# A Minibinder for a Glyoxalase Family Protein

A loop tryptophan marks the site considered here, on a glyoxalase/bleomycin resistance/dioxygenase family protein from Aeromonadaceae. Variants of an 88-residue helical minibinder were ranked against this target, each candidate being compared with the template, the best design up to that point. All structures and outcomes were computed, and none was measured.

Target sequence: MFAFHHVTISVRELDTAEGFYRGLGFVPAYRWQDDEGQLQICHLRLGQALLELYCFRPVDDPELSAMPPWAHGFRLGLRHFALQVDDLDRALNALHGAGMLVDKPSPVKGQTCARYVFILDPDGNSVELLEGPLVEIQRPESDSLGR

Starting binder: SAIKAALDEAVPADKPEAAVNVAYEIPDIRPELIRKGTPNEEYAEIIRKELIDIMKEVGFGDYSAEKVQRLAEAVAEELKVEKARLSQ

A model of the two together, with the target as the first chain:
């Protein structure tokens, strides 16, 4: 009945953000701008998934990078999206070698034994890289942070 | 925020990906402490130990004990506020 269609993020510059997400395997599919040039939109496709980039002109606060809101006061809202990878170490090595990461983070092993890590896009948006298919999450009582 | 400021002190600016990965683990500590009924005065020490484990796991082993302590205290204070809010 329903199918997932897209996620939208705001970016300060379409070409820069598109370059980053193309490095993650996204393929450009569509660009549009309004008559006044105040809003530009880019669609990027990865398989059946669509990422929509919004770029407003002028940028309201160009110094504010996105930050995980759950780290501050337990704010509600959309948090992040995730991309599946086959080999997380190889992907991180490739992304770091391509200059797409400032530092190379070490993967974390979750409750389901799936490995994951968060990276930052050029605007500070968080992207989760998850190794392998989704697995059932288990919550041990005392020793795990749970994911 | 106090947690953001303390996190920025604890993880150097040249390691922003490490910082975001530490930040993502912080919320998972909090529900367990509330569920177990942990006394408020124990929060900072438990959180500090968990933060050290997290930092080692994400590959950031050159941490300052003082800065990690301040981060743990900032997280503990937010958790105490959230616990009080949930009791309302």
């Amino acid at each position: 009945m329903f199918a997932f269609h897209h996620v939208t993020i705001s970016v300060r510059e379409l070409d820069t953000a598109e370059g980053f997400y193309r490095g993650l395997g996204f393929v450009p599919a569509y660009r549009w701008q309004d008559d006044e040039g105040q809003l530009q939109i880019c669609h990027l496709r990865l398989g059946q998934a669509l990422l929509e980039l919004y770029c407003f002109r002028p940028v309201d606060d160009p110094e504010l990078s996105a930050m995980p809101p759950w780290a501050h006061g337990f704010r509600l809202g959309l948090r992040h999206f995730a991309l599946q990878v086959d080999d997380l170490d190889r992907a991180l090595n490739a992304l770091h070698g391509a200059g797409m990461l400032v530092d190379k983070p070490s993967p974390v092993k979750g409750q389901t034994c799936a490995r994951y890590v968060f990276i930052l896009d050029p605007d500070g948006n968080s992207v989760e890289l998850l190794e392998g298919p989704l697995v059932e999450i288990q919550r041990p009582e005392s020793d795990s942070l749970g994911r | 925020s106090a947690i953001k400021a303390a996190l920025d002190e604890a993880v150097p600016a040249d390691k922003p990906e490490a910082a975001v990965n530490v930040a993502y683990e912080i919320p998972d500590i909090r529900p367990e402490l509330i569920r177990k009924g942990t006394p408020n005065e124990e929060y900072a020490e438990i959180i500090r130990k968990e933060l050290i484990d997290i930092m080692k796991e994400v590959g950031f082993g050159d941490y300052s004990a003082e800065k990690v302590q301040r981060l743990a205290e900032a997280v503990a204070e937010e958790l105490k506020v959230e616990k009080a809010r949930l009791s309302q």

The binder's second helix supplied most of the starting interface, reaching the target's Trp70 loop, Asp103 loop and Phe118 strand. Its third helix lay beside target Ser106 and Val108.

## The second helix and its neighbors

The first candidate had glutamate in place of binder Tyr24, and it was far less likely to bind, by the model. The tyrosine had rested among target Pro68, Trp70 and Phe118 while hydrogen bonding to His80 and Ser126. The variant could not be placed reliably, perhaps because a shorter, charged side chain suited this largely aromatic setting poorly.

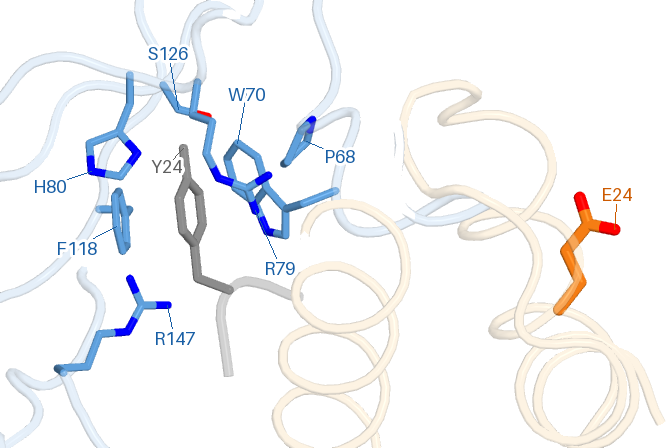
Glutamate (orange) in place of Tyr24 (gray), laid onto the template's pose, with target Trp70, His80, Phe118 and Ser126 in blue. Throughout, dashed lines are the polar contacts of just the one model drawn; the discussion ignores those that don't recur across predictions.

With leucine in place of Glu17 and lysine in place of Glu25, the modelled interface improved greatly. Binder Glu17 had held a negative charge near target Asp103; leucine removed it and reached target Ile119 and Leu120. Binder Lys25 exchanged a hydrogen bond to target Tyr116 for one to the Lys109 backbone, and touched Val108. Relief of repulsion was a plausible cause, although neither mutation was tested alone. This candidate became the template.

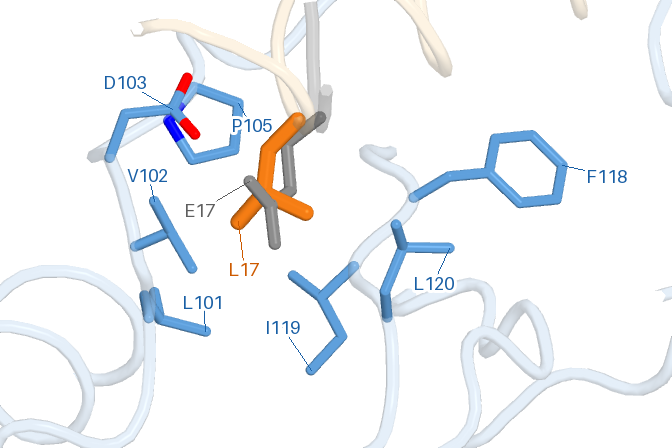
Leucine in place of Glu17, beside target Asp103, Ile119 and Leu120.

Phenylalanine in place of Leu17, glycine in place of Pro27 and phenylalanine in place of Ile54 were together computed to be favorable. Binder Phe17 kept the leucine's partners, while Gly27 gave up most of the proline's contact with target Trp70. On the third helix, Phe54 reached target Val108, whereas isoleucine had made no lasting contact. That added hydrophobic contact may have helped, but the effects could not be separated. All three mutations were carried forward.

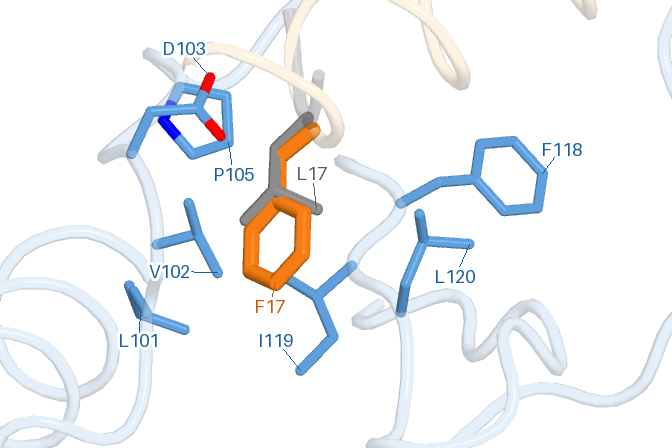
Phenylalanine in place of Leu17, among target Leu101, Pro105, Ile119 and Leu120.

Isoleucine in place of Ala18 gave a candidate expected to be a stronger binder. The backbone hydrogen bond to target Asp103 remained, and the larger side chain now lay against target Pro105. Covering that nonpolar ring probably explained the gain, and Ile18 joined the template.

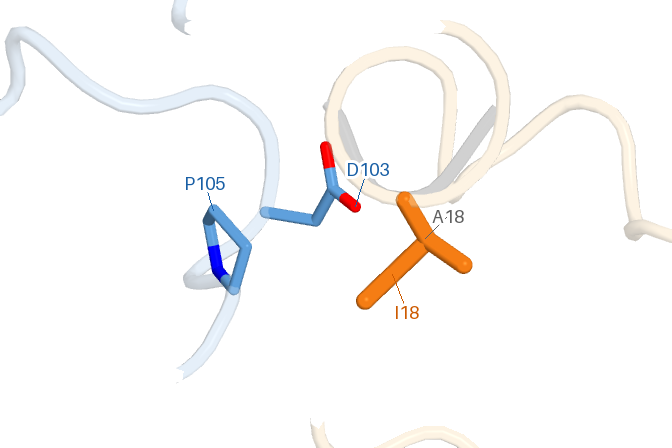
Isoleucine in place of Ala18, with target Asp103 and Pro105.

Farther along the helix, methionine in place of Ile34 left the modelled interface about the same. Both side chains leaned against target Phe74, suggesting that either hydrophobic shape would serve. The template kept isoleucine.

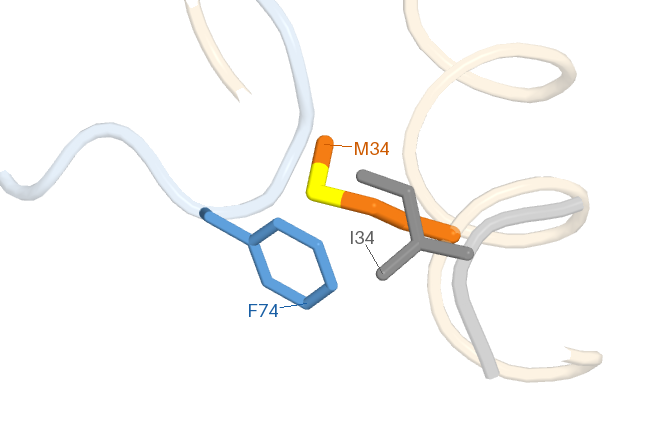
Methionine in place of Ile34, next to target Phe74.

## The Asp103 and Trp70 loops

With asparagine in place of Phe17, the modelled interface improved. The aromatic ring's contacts with target Leu101 and Val102 disappeared, but asparagine added hydrogen bonds to the Asp103 side chain and the backbones of Asp103 and Leu120. A neutral amide can donate and accept hydrogen bonds, so it probably satisfied these polar groups without the repulsion of the original glutamate. Asn17 was retained.

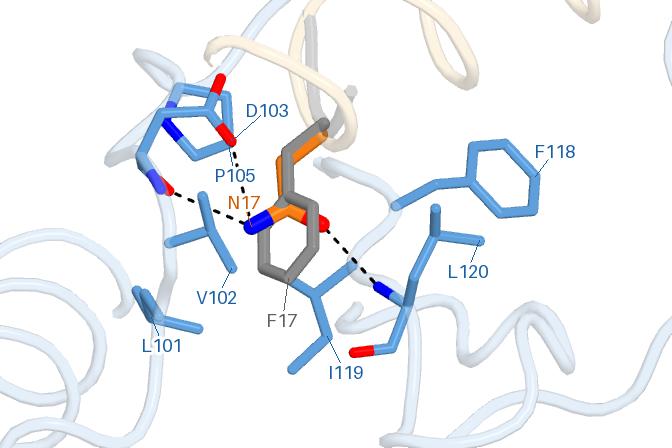
Asparagine in place of Phe17, near target Asp103, Pro105 and Leu120.

Leucine in place of Asn17, combined with methionine in place of Arg30, was computed to be roughly neutral. Leucine traded the amide's hydrogen bonds for nonpolar contact with target Leu101 and Leu120. Methionine left target Trp70 and His72 for Phe74, and binder Glu82 gained a salt bridge to target Arg75. Gains may have offset losses, and the template stood.

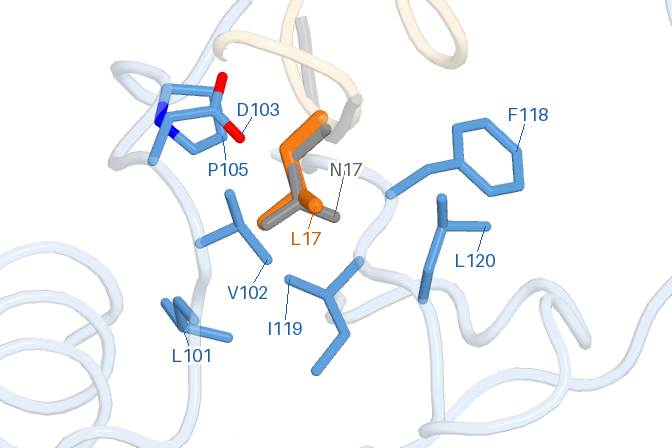
Leucine in place of Asn17, with target Leu101, Asp103 and Leu120.

On the first helix, methionine in place of Ile3 made the candidate about as likely to bind, by the model. Either residue met target Trp70, and the loss of binder Lys4's contact with target Glu63 carried no evident cost. The mutation was not kept.

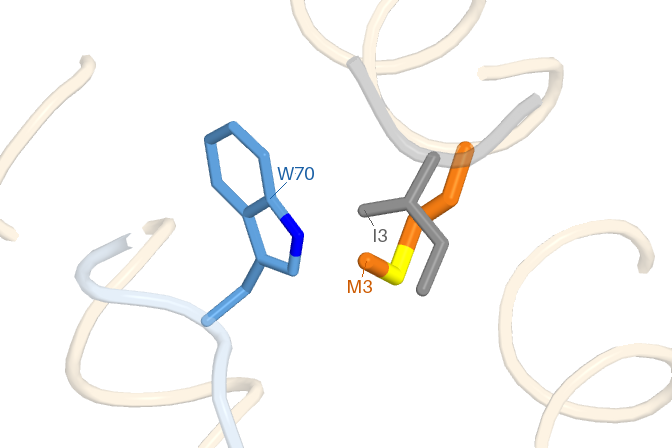
Methionine in place of Ile3, beside target Trp70.

Arginine in place of Asn17 was computed to be highly unfavorable. A positive charge might seem a good partner for target Asp103, yet no dependable arrangement of the complex emerged. The long side chain possibly could not fit where asparagine had bonded to the target backbone, although the earlier tolerance of phenylalanine argued against bulk alone as the cause.

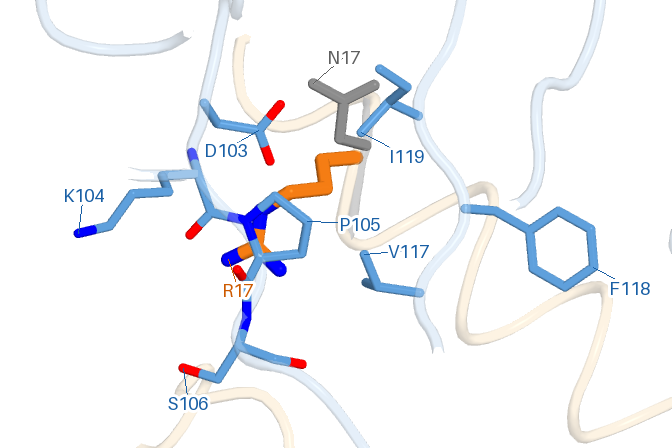
Arginine in place of Asn17, laid onto the template's pose near target Asp103, Pro105 and Ile119.

## The strands and the loop leading into them

With valine in place of Asn21 and isoleucine in place of Glu57, the modelled interface deteriorated sharply. The new residues still touched target Phe118 and Val108, respectively, but their hydrocarbon side chains could not reproduce the hydrogen bonds to the backbones of Phe118 and Lys109. Binder Val58 also lost contact with target Val108. Unsatisfied backbone groups were a likely cost, though neither mutation could be blamed alone.

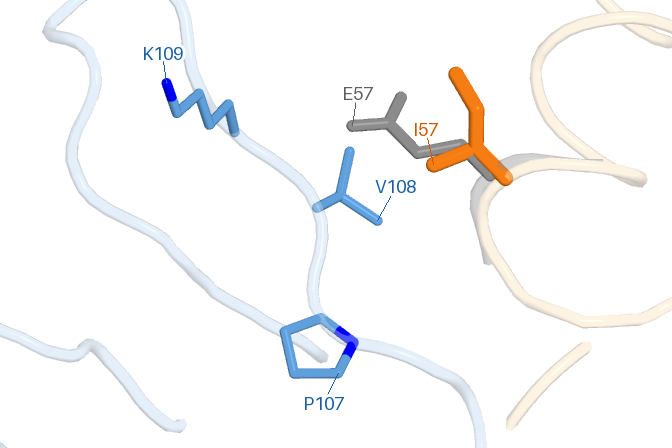
Isoleucine in place of Glu57, alongside target Pro107, Val108 and Lys109.

A candidate with asparagine in place of Pro16 and tyrosine in place of Gly59 was expected to be a much weaker binder. Proline had opened the second helix against target Val102, and glycine, in a binder loop, had only grazed target Ser106. The variant's position was too uncertain for contacts to explain the result. Proline and glycine have unusual backbone preferences, so either replacement might have disturbed the binder's shape.

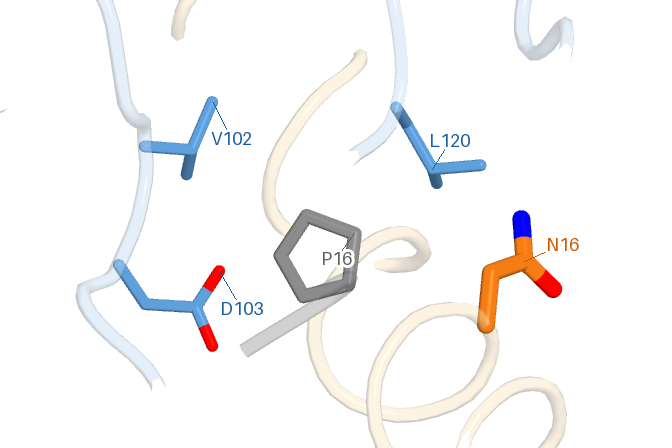
Asparagine in place of Pro16, laid onto the template's pose by target Val102, Asp103 and Leu120.

## Around target Pro69 and Phe74

Leucine in place of Lys4, methionine in place of Arg30 and glycine in place of Pro31 were jointly computed to be about neutral. Leucine lost target Glu63 and only brushed Trp70, while glycine surrendered most of the proline's contact with target His72, Gly73 and Phe74. Methionine lay against target Trp70 and Phe74, and binder Glu82 again paired with target Arg75, perhaps in compensation. None of the mutations was adopted.

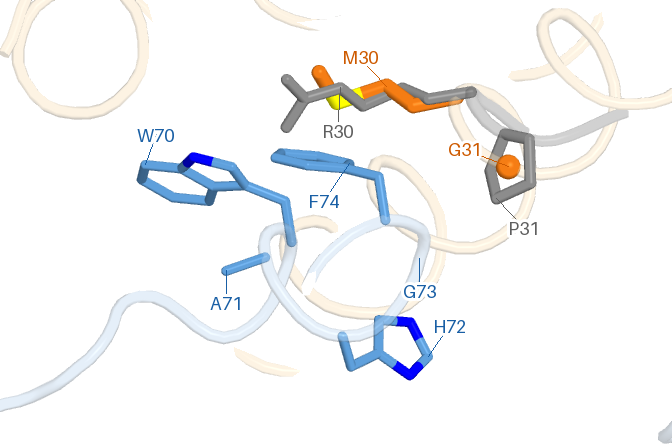
Methionine in place of Arg30 and glycine in place of Pro31, along target Trp70 to Phe74.

The modelled interface held roughly level with phenylalanine in place of Val20 and glycine in place of Leu86. Phenylalanine kept the valine's neighbors, target Pro69, Phe118 and Leu120, and extended to Ser126, while binder Tyr24 lost its hydrogen bond to that serine. On the fourth helix, glycine gave up contact with target Phe74. There appeared to be room for the larger ring, but the pair brought no net benefit and was set aside.

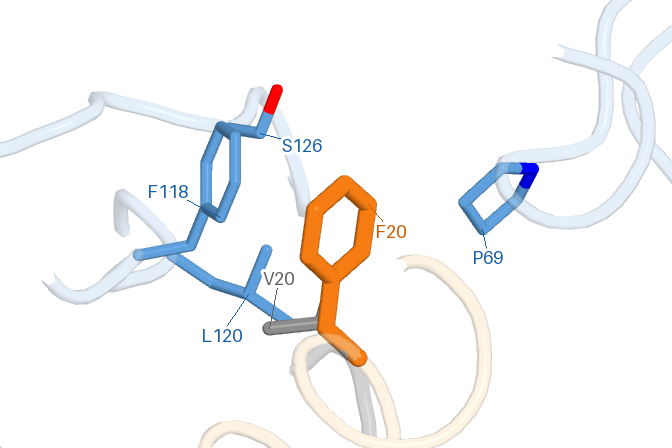
Phenylalanine in place of Val20, among target Pro69, Phe118, Leu120 and Ser126.

Methionine in place of Arg30 and glycine in place of Pro31, this time with binder Lys4 intact, left binding about as likely, by the model. The arginine's hydrogen bond to the target Trp70 backbone and the proline's contacts vanished, while methionine met target Trp70 and Phe74 and the salt bridge to Arg75 returned. This target loop seemed to accept alternative sets of contacts. The template was unchanged.

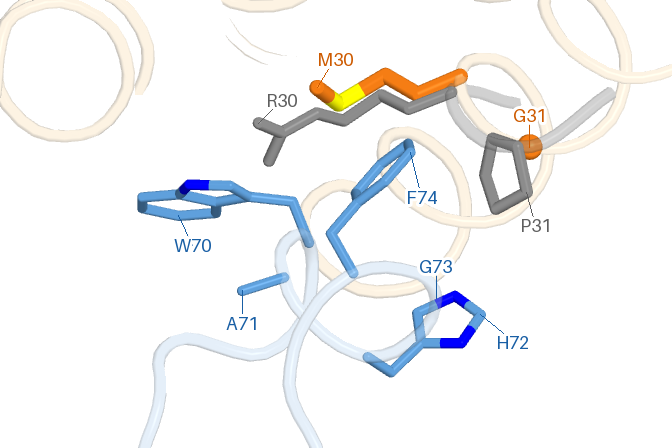
Methionine in place of Arg30 and glycine in place of Pro31, with target Trp70, His72 and Phe74.

## The loops on both sides of the site

Serine in place of Asn17, glutamate in place of Ile18 and glycine in place of Ala23 were together computed to be strongly unfavorable. Serine still bonded to target Asp103 but no longer reached Ile119 or the Leu120 backbone, and glutamate brought a negative charge back near Asp103. Glycine exchanged side-chain contact with target Pro69 and Trp70 for a backbone hydrogen bond to Trp70. Repulsion, lost contacts and a more flexible helix could all have contributed.

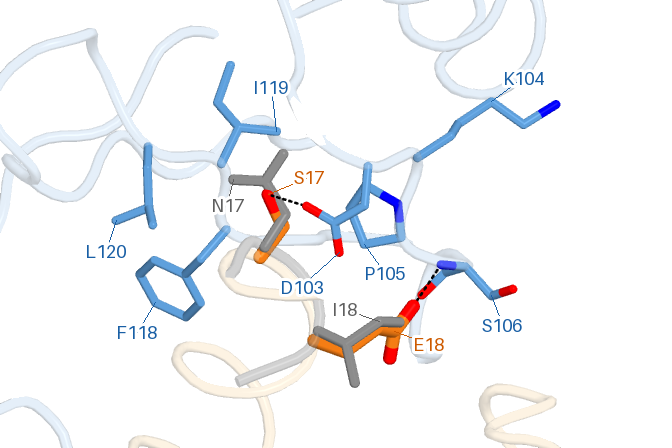
Serine in place of Asn17 and glutamate in place of Ile18, near target Asp103, Pro105 and Leu120.

With methionine in place of Ser1, histidine in place of Gly27 and tryptophan in place of Val58, the candidate was expected to be a far weaker binder. Methionine found no stable partner, whereas histidine hydrogen bonded to the backbones of target Pro69 and Gly73. Tryptophan spread over target Pro105, Ser106 and Val108, replacing the valine's backbone-to-backbone bond to Ser106 with other hydrogen bonds. Binder Ile3, Lys4 and Ile18 all lost contacts. The larger residues may have shifted the binder, but the contacts did not clearly explain so large a decline.

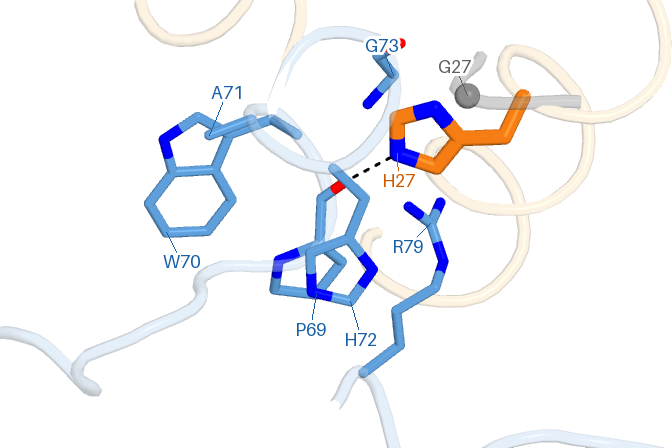
Histidine in place of Gly27, beside target Pro69, Trp70, His72 and Gly73.

## The whole interface

The best design overall was the template formed when asparagine replaced Phe17. It differed from the start by Asn17, Ile18, Lys25, Gly27 and Phe54. Its interface was predicted with confidence, and it was expected to be a far stronger binder than the starting design.

Final binder: SAIKAALDEAVPADKPNIAVNVAYKIGDIRPELIRKGTPNEEYAEIIRKELIDFMKEVGFGDYSAEKVQRLAEAVAEELKVEKARLSQ

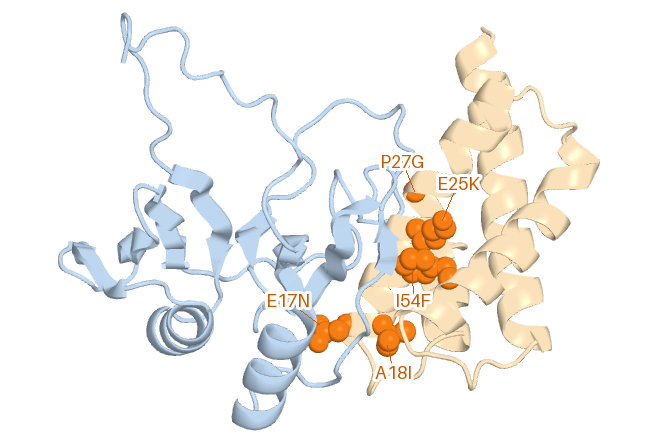
The final complex, with the target in pale blue, the binder in pale orange and side chains that differ from the start as orange spheres.

The predictions favored a second helix with tyrosine at position 24, facing target His80, Phe118 and Ser126. Near target Asp103 they favored an uncharged residue at 17, with asparagine ahead of phenylalanine and leucine a plausible alternative, followed by a hydrophobic residue at 18 to cover target Pro105. Evidence from combined mutations also supported side chains at binder positions 21 and 57 that hydrogen bond to the target backbone, phenylalanine at 54 against target Val108, and keeping binder Pro16 and Gly59.

Binder positions 3, 4, 20, 30, 31, 34 and 86 tolerated the changes tried. The predictions argued against glutamate at 24 and arginine at 17 and, less directly, against negative charge at 17 or 18 and bulky rings at 27 and 58.